Scientist: How does a nanobody cover a surface where exposed aromatic and aliphatic side chains lie among charged ones? That is the problem at this site on a nuclear transport factor 2 family protein from Bacteroidota.

The target is: MDKRAIAEAFSTGNFEPCLPYVTQETIWNTPGEQYLTGKGEIEAFCRTIAAYFASVTTDFRQLGVIEDDSGVAINGTAEFIRDGQLVSRASSCDVYRFDESNRIISIHSYCITERETPMSKKQPA

The starting nanobody, numbered sequentially rather than by an antibody scheme, is: QVQLQESGGGLVQAGGSLRLSCAASGSVYDDDLWTWYRQAPGKQREWVATMLSEDMISYASSVEGRFTLSRDNAKNTVYLQMNSLKPEDTAVYYCNLFSPSASYWGQGTQVTVSS

Predicted structure:
Amino acid sequence: MDKRAIAEAFSTGNFEPCLPYVTQETIWNTPGEQYLTGKGEIEAFCRTIAAYFASVTTDFRQLGVIEDDSGVAINGTAEFIRDGQLVSRASSCDVYRFDESNRIISIHSYCITERETPMSKKQPA
Amino acid sequence: QVQLQESGGGLVQAGGSLRLSCAASGSVYDDDLWTWYRQAPGKQREWVATMLSEDMISYASSVEGRFTLSRDNAKNTVYLQMNSLKPEDTAVYYCNLFSPSASYWGQGTQVTVSS
């Protein structure tokens, strides 16, 4: 996979194709939330999170991608639905750095949860 | 809306055991994620264990086989049983509850393991 494809898969929660590119030196930093290091920790956490996202409804929309020779940044939004109702919306930016062999050096995930405000947003009946 | 309170930390000799508790006040759902993190002085906060359900629990490799995460739904409480403690387990342990609507953190409890 190329750098952009790895980043897009990881940011959408499709972790399994990305795991061959994770090394013992890879960091995954979500400031204020978590800091994971190495393939073992990242794989274990990804397994739990993938099962979690399979159990809830998540509507992710990618807003943009910026890339250069060594990095990819992806921003987007996610809507979380429980019992048929929108319970929250998040804005995200995931920043990826890669080595020359397309191995992941670092993932920095910035996530801002926007509680739904009672405005024009509605859930289908 | 949810408040978390950790307890059960303290000083213990290497090879000893501690049980940490994290009690939630407020509404908790069966599919909310419970996570323990820890942070040693001068280091980044690191992941310890996550529970989706009693049948789906993941541990960091450094604690697997020694730590056990469990839940008492009647009390809205999770427990981290820490056995065979090592000096490198010394840290402030933080509880996190993640739901689709928000992420909640406790204030932390100190665990010190002496050699």
């Amino acid at each position: 996979m190329d750098k952009r494809a790895i980043a897009e898969a990881f940011s959408t929660g499709n972790f399994e194709p990305c795991l061959p590119y994770v090394t013992q030196e890879t960091i995954w930093n979500t400031p204020g939330e978590q800091y994971l290091t190495g393939k073992g920790e990242i794989e274990a956490f990804c397994r739990t999170i993938a099962a979690y996202f399979a159990s809830v409804t998540t509507d992710f929309r990618q807003l943009g991608v910026i890339e250069d020779d060594s990095g990819v940044a992806i921003n987007g939004t996610a809507e979380f639905i429980r019992d048929g109702q929108l319970v929250s919306r998040a804005s995200s930016c995931d920043v990826y750095r890669f080595d020359e062999s397309n191995r992941i050096i670092s993932i920095h995930s910035y996530c801002i949860t926007e509680r739904e405000t009672p405005m024009s947003k509605k859930q289908p009946a | 809306q949810v408040q978390l309170q950790e307890s059960g930390g303290g000083l213990v000799q290497a090879g000893g055991s501690l049980r940490l508790s994290c009690a939630a006040s407020g509404s908790v759902y069966d599919d909310d994620l419970w996570t323990w993190y820890r942070q040693a002085p001068g280091k980044q906060r690191e992941w310890v264990a996550t529970m989706l359900s009693e049948d789906m629990i993941s541990y960091a490799s450094s604690v697997e086989g020694r730590f056990t995460l469990s839940r008492d739904n009647a009390k809205n409480t999770v427990y981290l049983q820490m056995n065979s403690l090592k000096p490198e387990d010394t840290a402030v342990y933080y509880c996190n509850l993640f739901s689709p609507s928000a992420s909640y953190w406790g204030q932390g409890t100190q665990v010190t393991v002496s050699s």

Colleague: Its framework and CDR2 lie along a target helix and a neighbouring strand, while CDR1 and CDR3 reach around the target's Tyr52 and Arg82. All structures and outcomes here are unverified predictions from a model.

Scientist: Each trial makes replacements in the incumbent, the best nanobody so far. How does Tyr59Asp compare?

Colleague: It probably matches the incumbent, which stays. Either side chain at this CDR2 position only grazes the target's Ala44, so the ring apparently contributes little.

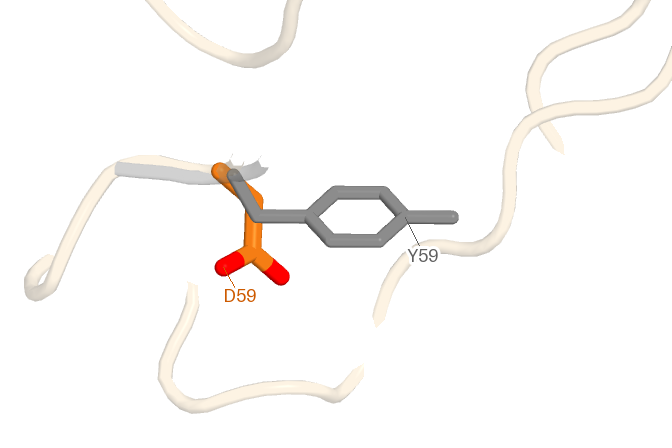
Tyr59Asp, with no target residue near enough to draw; close-ups show old side chains gray, new ones orange and target residues blue. Each close-up shows one of several predicted models, with close polar atoms joined by dashes; a bond that most other predictions lack is treated as absent in the text.

Scientist: Does binding get better or worse with Asp32Asn and Ser58Ala?

Colleague: Worse, most likely. Asp32 in CDR1 forms a salt bridge with the target's Arg82, and Ser58 in CDR2 hydrogen-bonds to the target's Thr48 and Ala44 backbone. Removing the charge and the hydroxyl could each cost something, but the variant cannot be placed reliably.

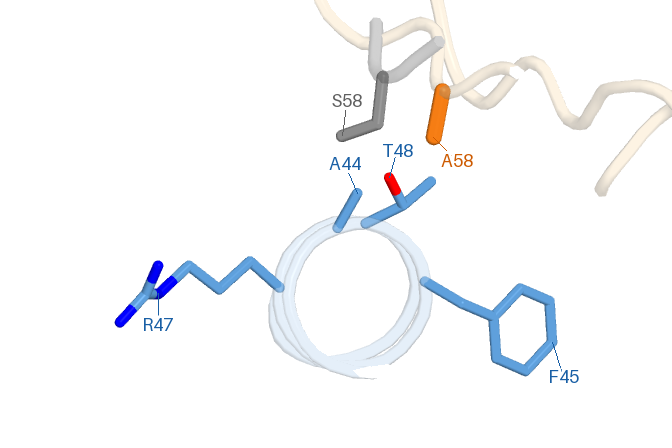
Ser58Ala near the target's Ala44 and Thr48.

Scientist: Is binding gained or reduced with Leu33Ile and Ser101Thr?

Colleague: Reduced, the model predicts. Leu33 in CDR1 rests against the target's Tyr52, while Ser101 in CDR3 skims the target's Val87, Ser88 and Thr113. Both replacements branch close to the backbone, which may fit poorly, though the new arrangement is uncertain.

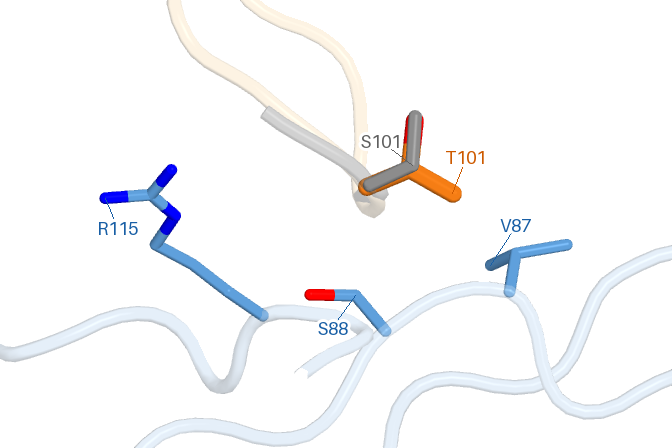
Ser101Thr near the target's Val87 and Ser88.

Scientist: Do Leu33Phe and Ser101Leu hold the target more firmly?

Colleague: No, less firmly in the prediction, again without a dependable structure. Leu33 may have the right shape for the target's Tyr52, but neither trial separates it from position 101.

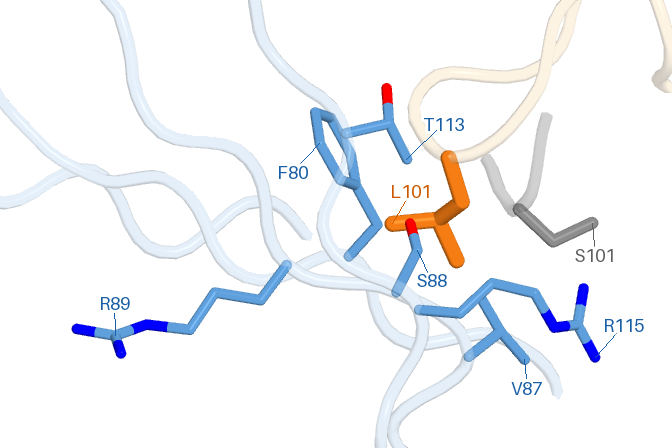
Ser101Leu, overlaid on the earlier design's pose, near the target's Val87, Ser88 and Thr113.

Scientist: Does Tyr29Phe strengthen, weaken or preserve binding?

Colleague: Preserves it, by this estimate, so the incumbent stays. Tyr29 in CDR1 leans on the target's Arg82. Phenylalanine keeps the ring, which may be enough, although the variant's placement is doubtful.

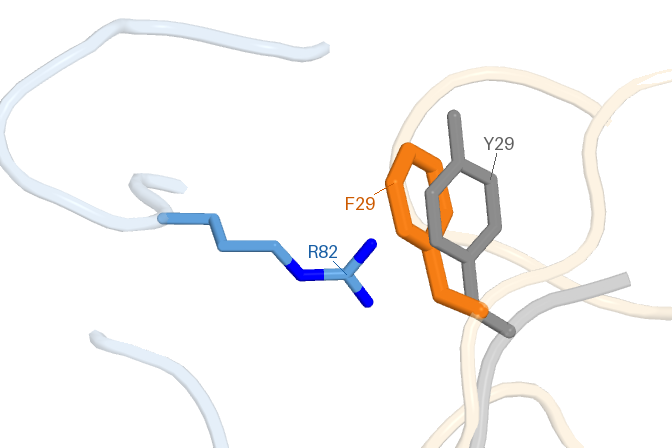
Tyr29Phe beside the target's Arg82.

Scientist: What is the expected affinity change for Leu52Ala?

Colleague: An increase, making this the incumbent. In CDR2, leucine contacts the target's Ala51 and Tyr52, whereas alanine meets the target's Thr48. The binder's Asp31 also gains contact with the target's Ser55, while its Trp47 loses the target's Ala44. A smaller side chain plausibly lets the loop settle better against the helix.

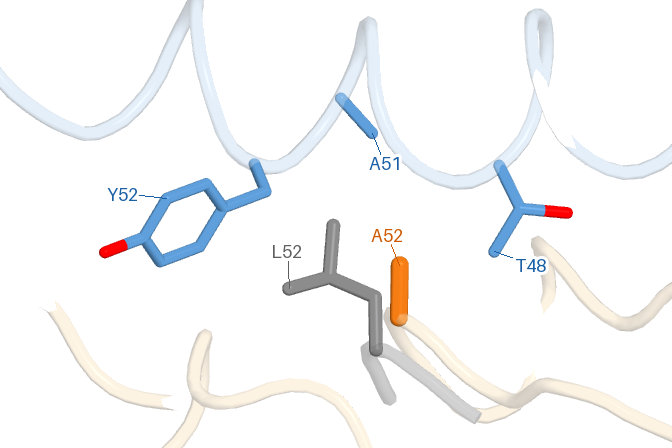
Leu52Ala facing the target's Thr48, Ala51 and Tyr52.

Scientist: Evaluate Ala52Leu with Asp55Glu.

Colleague: The pair probably underperforms the incumbent. Leucine returns to the target's Ala51 and Tyr52, and neither acid at CDR2 position 55 makes a lasting contact. Since this undoes the previous gain, leucine is the likelier cause.

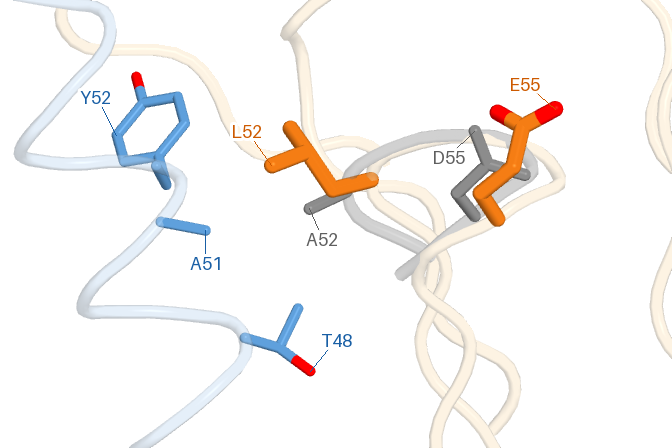
Ala52Leu and Asp55Glu, with the target's Thr48, Ala51 and Tyr52.

Scientist: Is binding better or worse with Ala52Leu and Met56His?

Colleague: Far worse, most likely, and no trustworthy complex emerges. Besides restoring leucine, this swaps the flexible CDR2 methionine lying on the target's Ala51 for a polar ring. That may suit a methyl group poorly, but histidine is not tested alone.

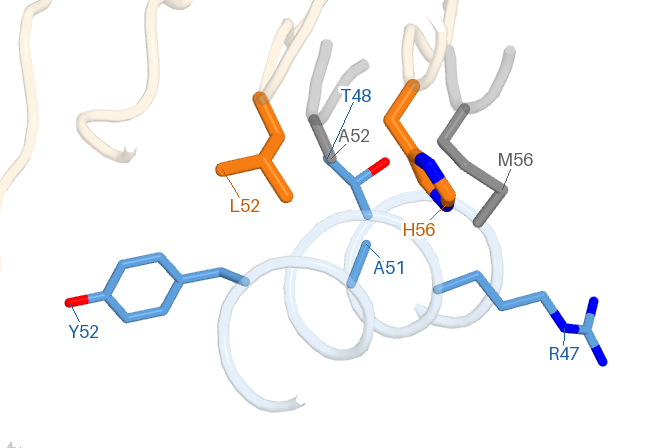
Ala52Leu and Met56His along the target's Arg47, Thr48, Ala51 and Tyr52.

Scientist: Does Pro100Ile gain or reduce binding?

Colleague: Reduces it, by prediction. This CDR3 proline nestles among the target's Tyr52, Phe80, Arg82 and Val87, and its backbone hydrogen-bonds to the target's Ser88. Isoleucine packs only against Val87, and the backbone bond switches to Tyr52. The binder's Ser101 picks up the target's Phe80 and Thr113, apparently without making up for the lost fit.

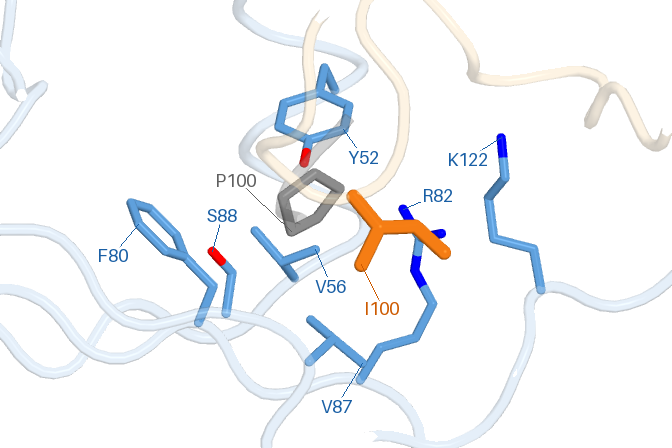
Pro100Ile among the target's Tyr52, Phe80, Arg82, Val87 and Ser88.

Scientist: Do Phe98His and Ser101Ile give a firmer hold?

Colleague: No, a weaker one is expected. Phe98 in CDR3 sits against the target's Tyr52, which histidine only brushes. Ile101 does gain packing with the target's Val87. Losing nonpolar contact at 98 may outweigh that, though the effects are not separated.

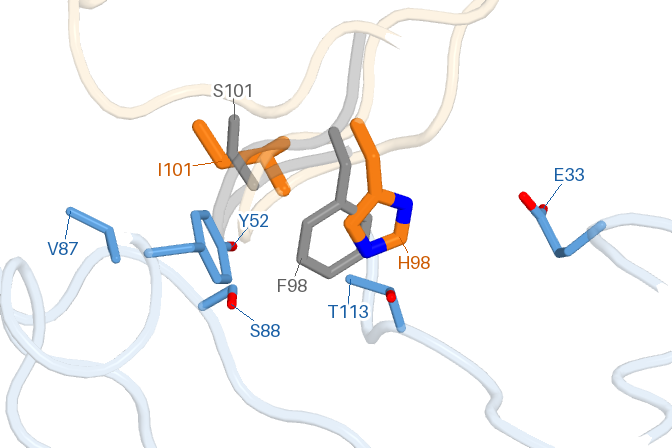
Phe98His and Ser101Ile near the target's Glu33, Tyr52 and Val87.

Scientist: What is your estimate for Asp31Arg with Ser99Thr?

Colleague: The pair strengthens binding, by this estimate, and both carry forward. In CDR1, Arg31 keeps packing against the target's Ser55 but gives up aspartate's hydrogen bond there and its salt bridge to the target's Arg82. Thr99 in CDR3, like serine, just skims the target's Tyr52, and the binder's Pro100 trades the target's Phe80 for Val56. These contacts do not explain the gain.

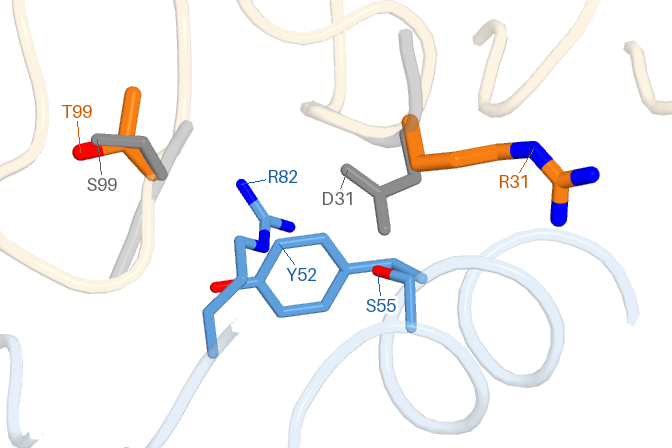
Asp31Arg and Ser99Thr near the target's Tyr52, Ser55 and Arg82.

Scientist: What affinity change is expected from Ala102Gly?

Colleague: None to speak of, so the incumbent stays. Neither residue at this CDR3 position keeps contact with the target, so the methyl seems dispensable.

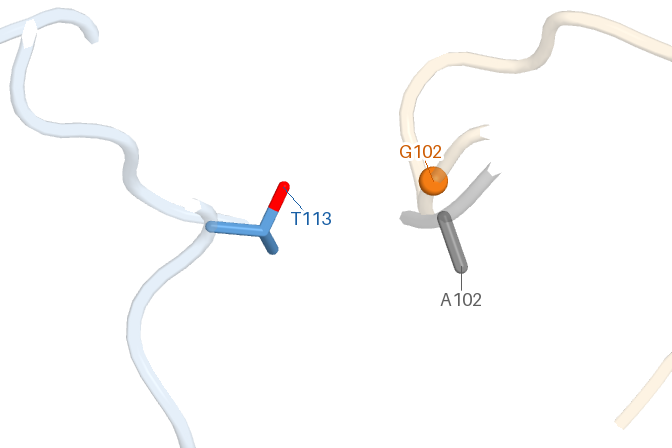
Ala102Gly near the target's Thr113.

Scientist: Evaluate Ser58Asn, Thr99Val and Ser103Val together.

Colleague: They probably fall far below the incumbent, and the binding geometry is unresolved. Three hydroxyls go: Ser58's bonds to the target's Ala44 and Thr48, Ser103's in CDR3 bonds to the target's Glu33, and Thr99's has no bond with the target. Valine cannot replace such bonding and asparagine may be too large, but the blame cannot be divided.

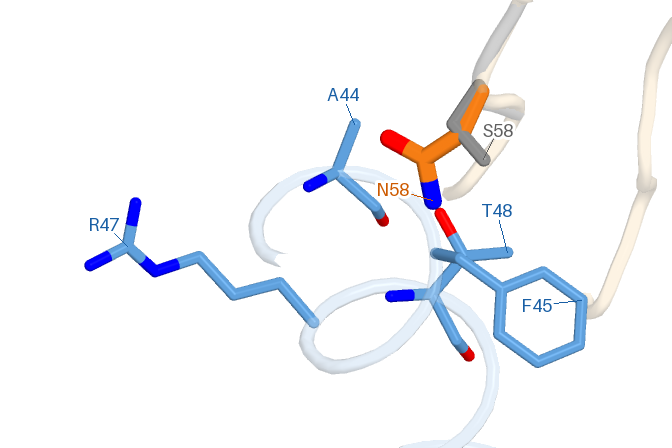
Ser58Asn, overlaid on the earlier design's pose, near the target's Ala44 and Thr48.

Scientist: Is binding better or worse with Pro100Trp?

Colleague: Far worse, most likely. Tryptophan keeps the target's Tyr52, Val56, Val87 and the Ser88 bond, and adds Phe53 and Phe80 while losing Arg82. The binder's Phe98 also gains a backbone bond to the target's Tyr52. The added contacts do not account for the drop. Taken with isoleucine, it suggests that proline's compactness or backbone restraint matters more than hydrophobic bulk.

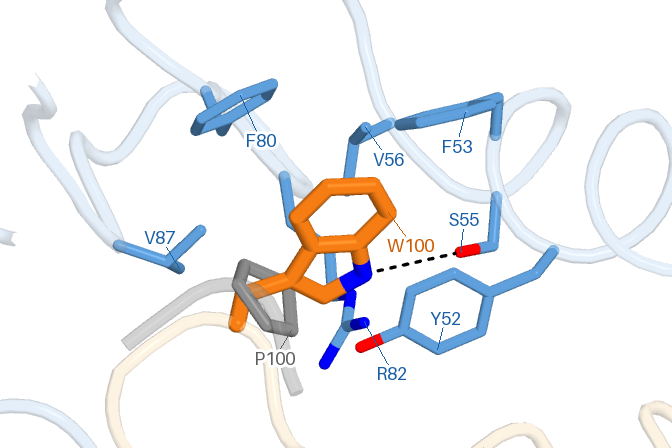
Pro100Trp among the target's Tyr52, Phe53, Val56, Phe80 and Val87.

Scientist: Is binding gained or reduced with Ser53Asn, Asp55Glu and Phe98Leu?

Colleague: Gained, in the model, and all three join the incumbent. Asn53 in CDR2 now grazes the target's Ala51, and Glu55 still has no stable partner. Leu98 retains packing against the target's Tyr52, unlike histidine, so being nonpolar may matter more than being aromatic. The binder's Ala52 gains the target's Ala51, and its Thr99 gains a backbone bond to the target's Tyr52 as its Pro100 loses that ring. No single replacement can take the credit.

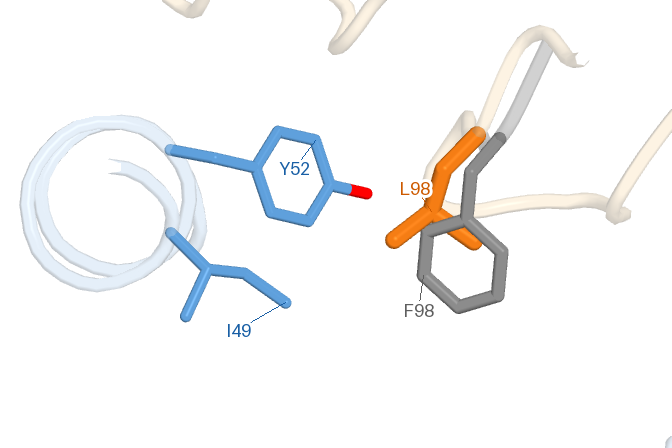
Phe98Leu beside the target's Ile49 and Tyr52.

Scientist: Do Ser101Lys and Ala102Gly hold the target more firmly?

Colleague: Yes, more firmly by prediction, and both are kept. Lys101 packs against the target's Val87, which serine only skims, and Gly102 brushes the target's Thr113. Glycine alone is neutral in an earlier incumbent, which points to lysine or the combination. Ile101 also reaches Val87 in a losing pair, so that contact guarantees nothing.

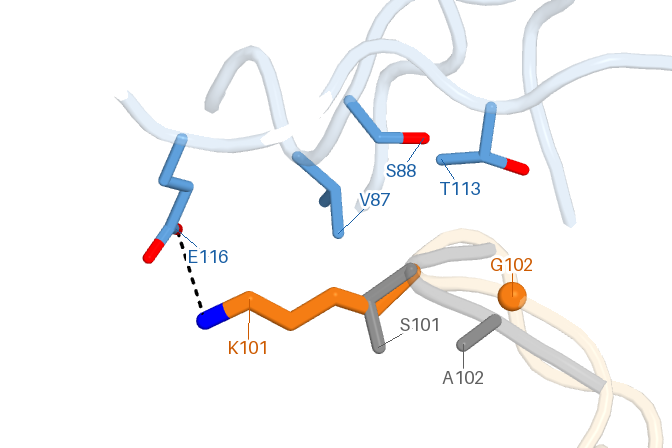
Ser101Lys and Ala102Gly near the target's Val87, Ser88, Thr113 and Glu116.

Scientist: Which design is best overall?

Colleague: This last one, predicted to bind far better than the start, with a confidently modelled interface. It carries Asp31Arg, Leu52Ala, Ser53Asn, Asp55Glu, Phe98Leu, Ser99Thr, Ser101Lys and Ala102Gly.

Its sequence is: QVQLQESGGGLVQAGGSLRLSCAASGSVYDRDLWTWYRQAPGKQREWVATMANEEMISYASSVEGRFTLSRDNAKNTVYLQMNSLKPEDTAVYYCNLLTPKGSYWGQGTQVTVSS

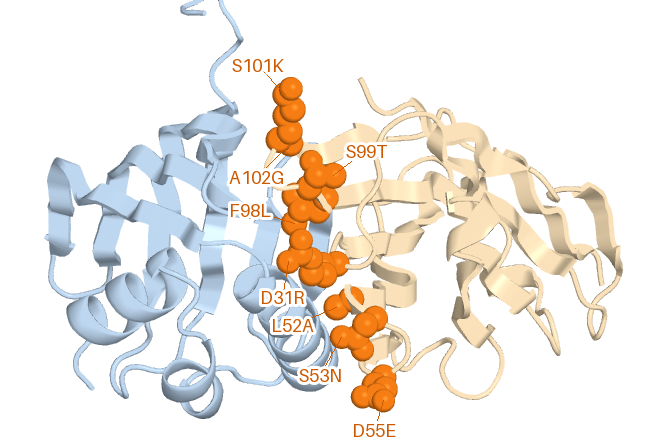
The final complex, with the target pale blue, the binder pale orange and side chains differing from the start as orange spheres.

Scientist: What does this target want from a binder?

Colleague: The predictions favor snug nonpolar packing around the target's Tyr52, from the binder's Leu33, Leu98 and Pro100, which touches it again in the final model. Along the target's helix they favor small Ala52, flexible Met56 and the hydroxyl of Ser58. Beside the target's Val87, they favor Lys101 with Gly102.

At the edges, the binder's Tyr29 and Asp32 meet the target's Arg82, and its Ser103 and Trp105 bond to the target's Glu33. The binder's Arg31 ends up salt-bridged to the target's Asp83, despite the like charge of Arg82 nearby. Framework Trp47, never varied, covers the target's Leu36, Glu41, Ala44 and Phe45.

The clearest things to avoid are leucine at binder position 52 and isoleucine or tryptophan at 100. Less certainly, because those replacements come in groups, the predictions disfavor histidine at 56 or 98, reshaping Leu33, and removing the polar groups of Asp32, Ser58 or Ser103.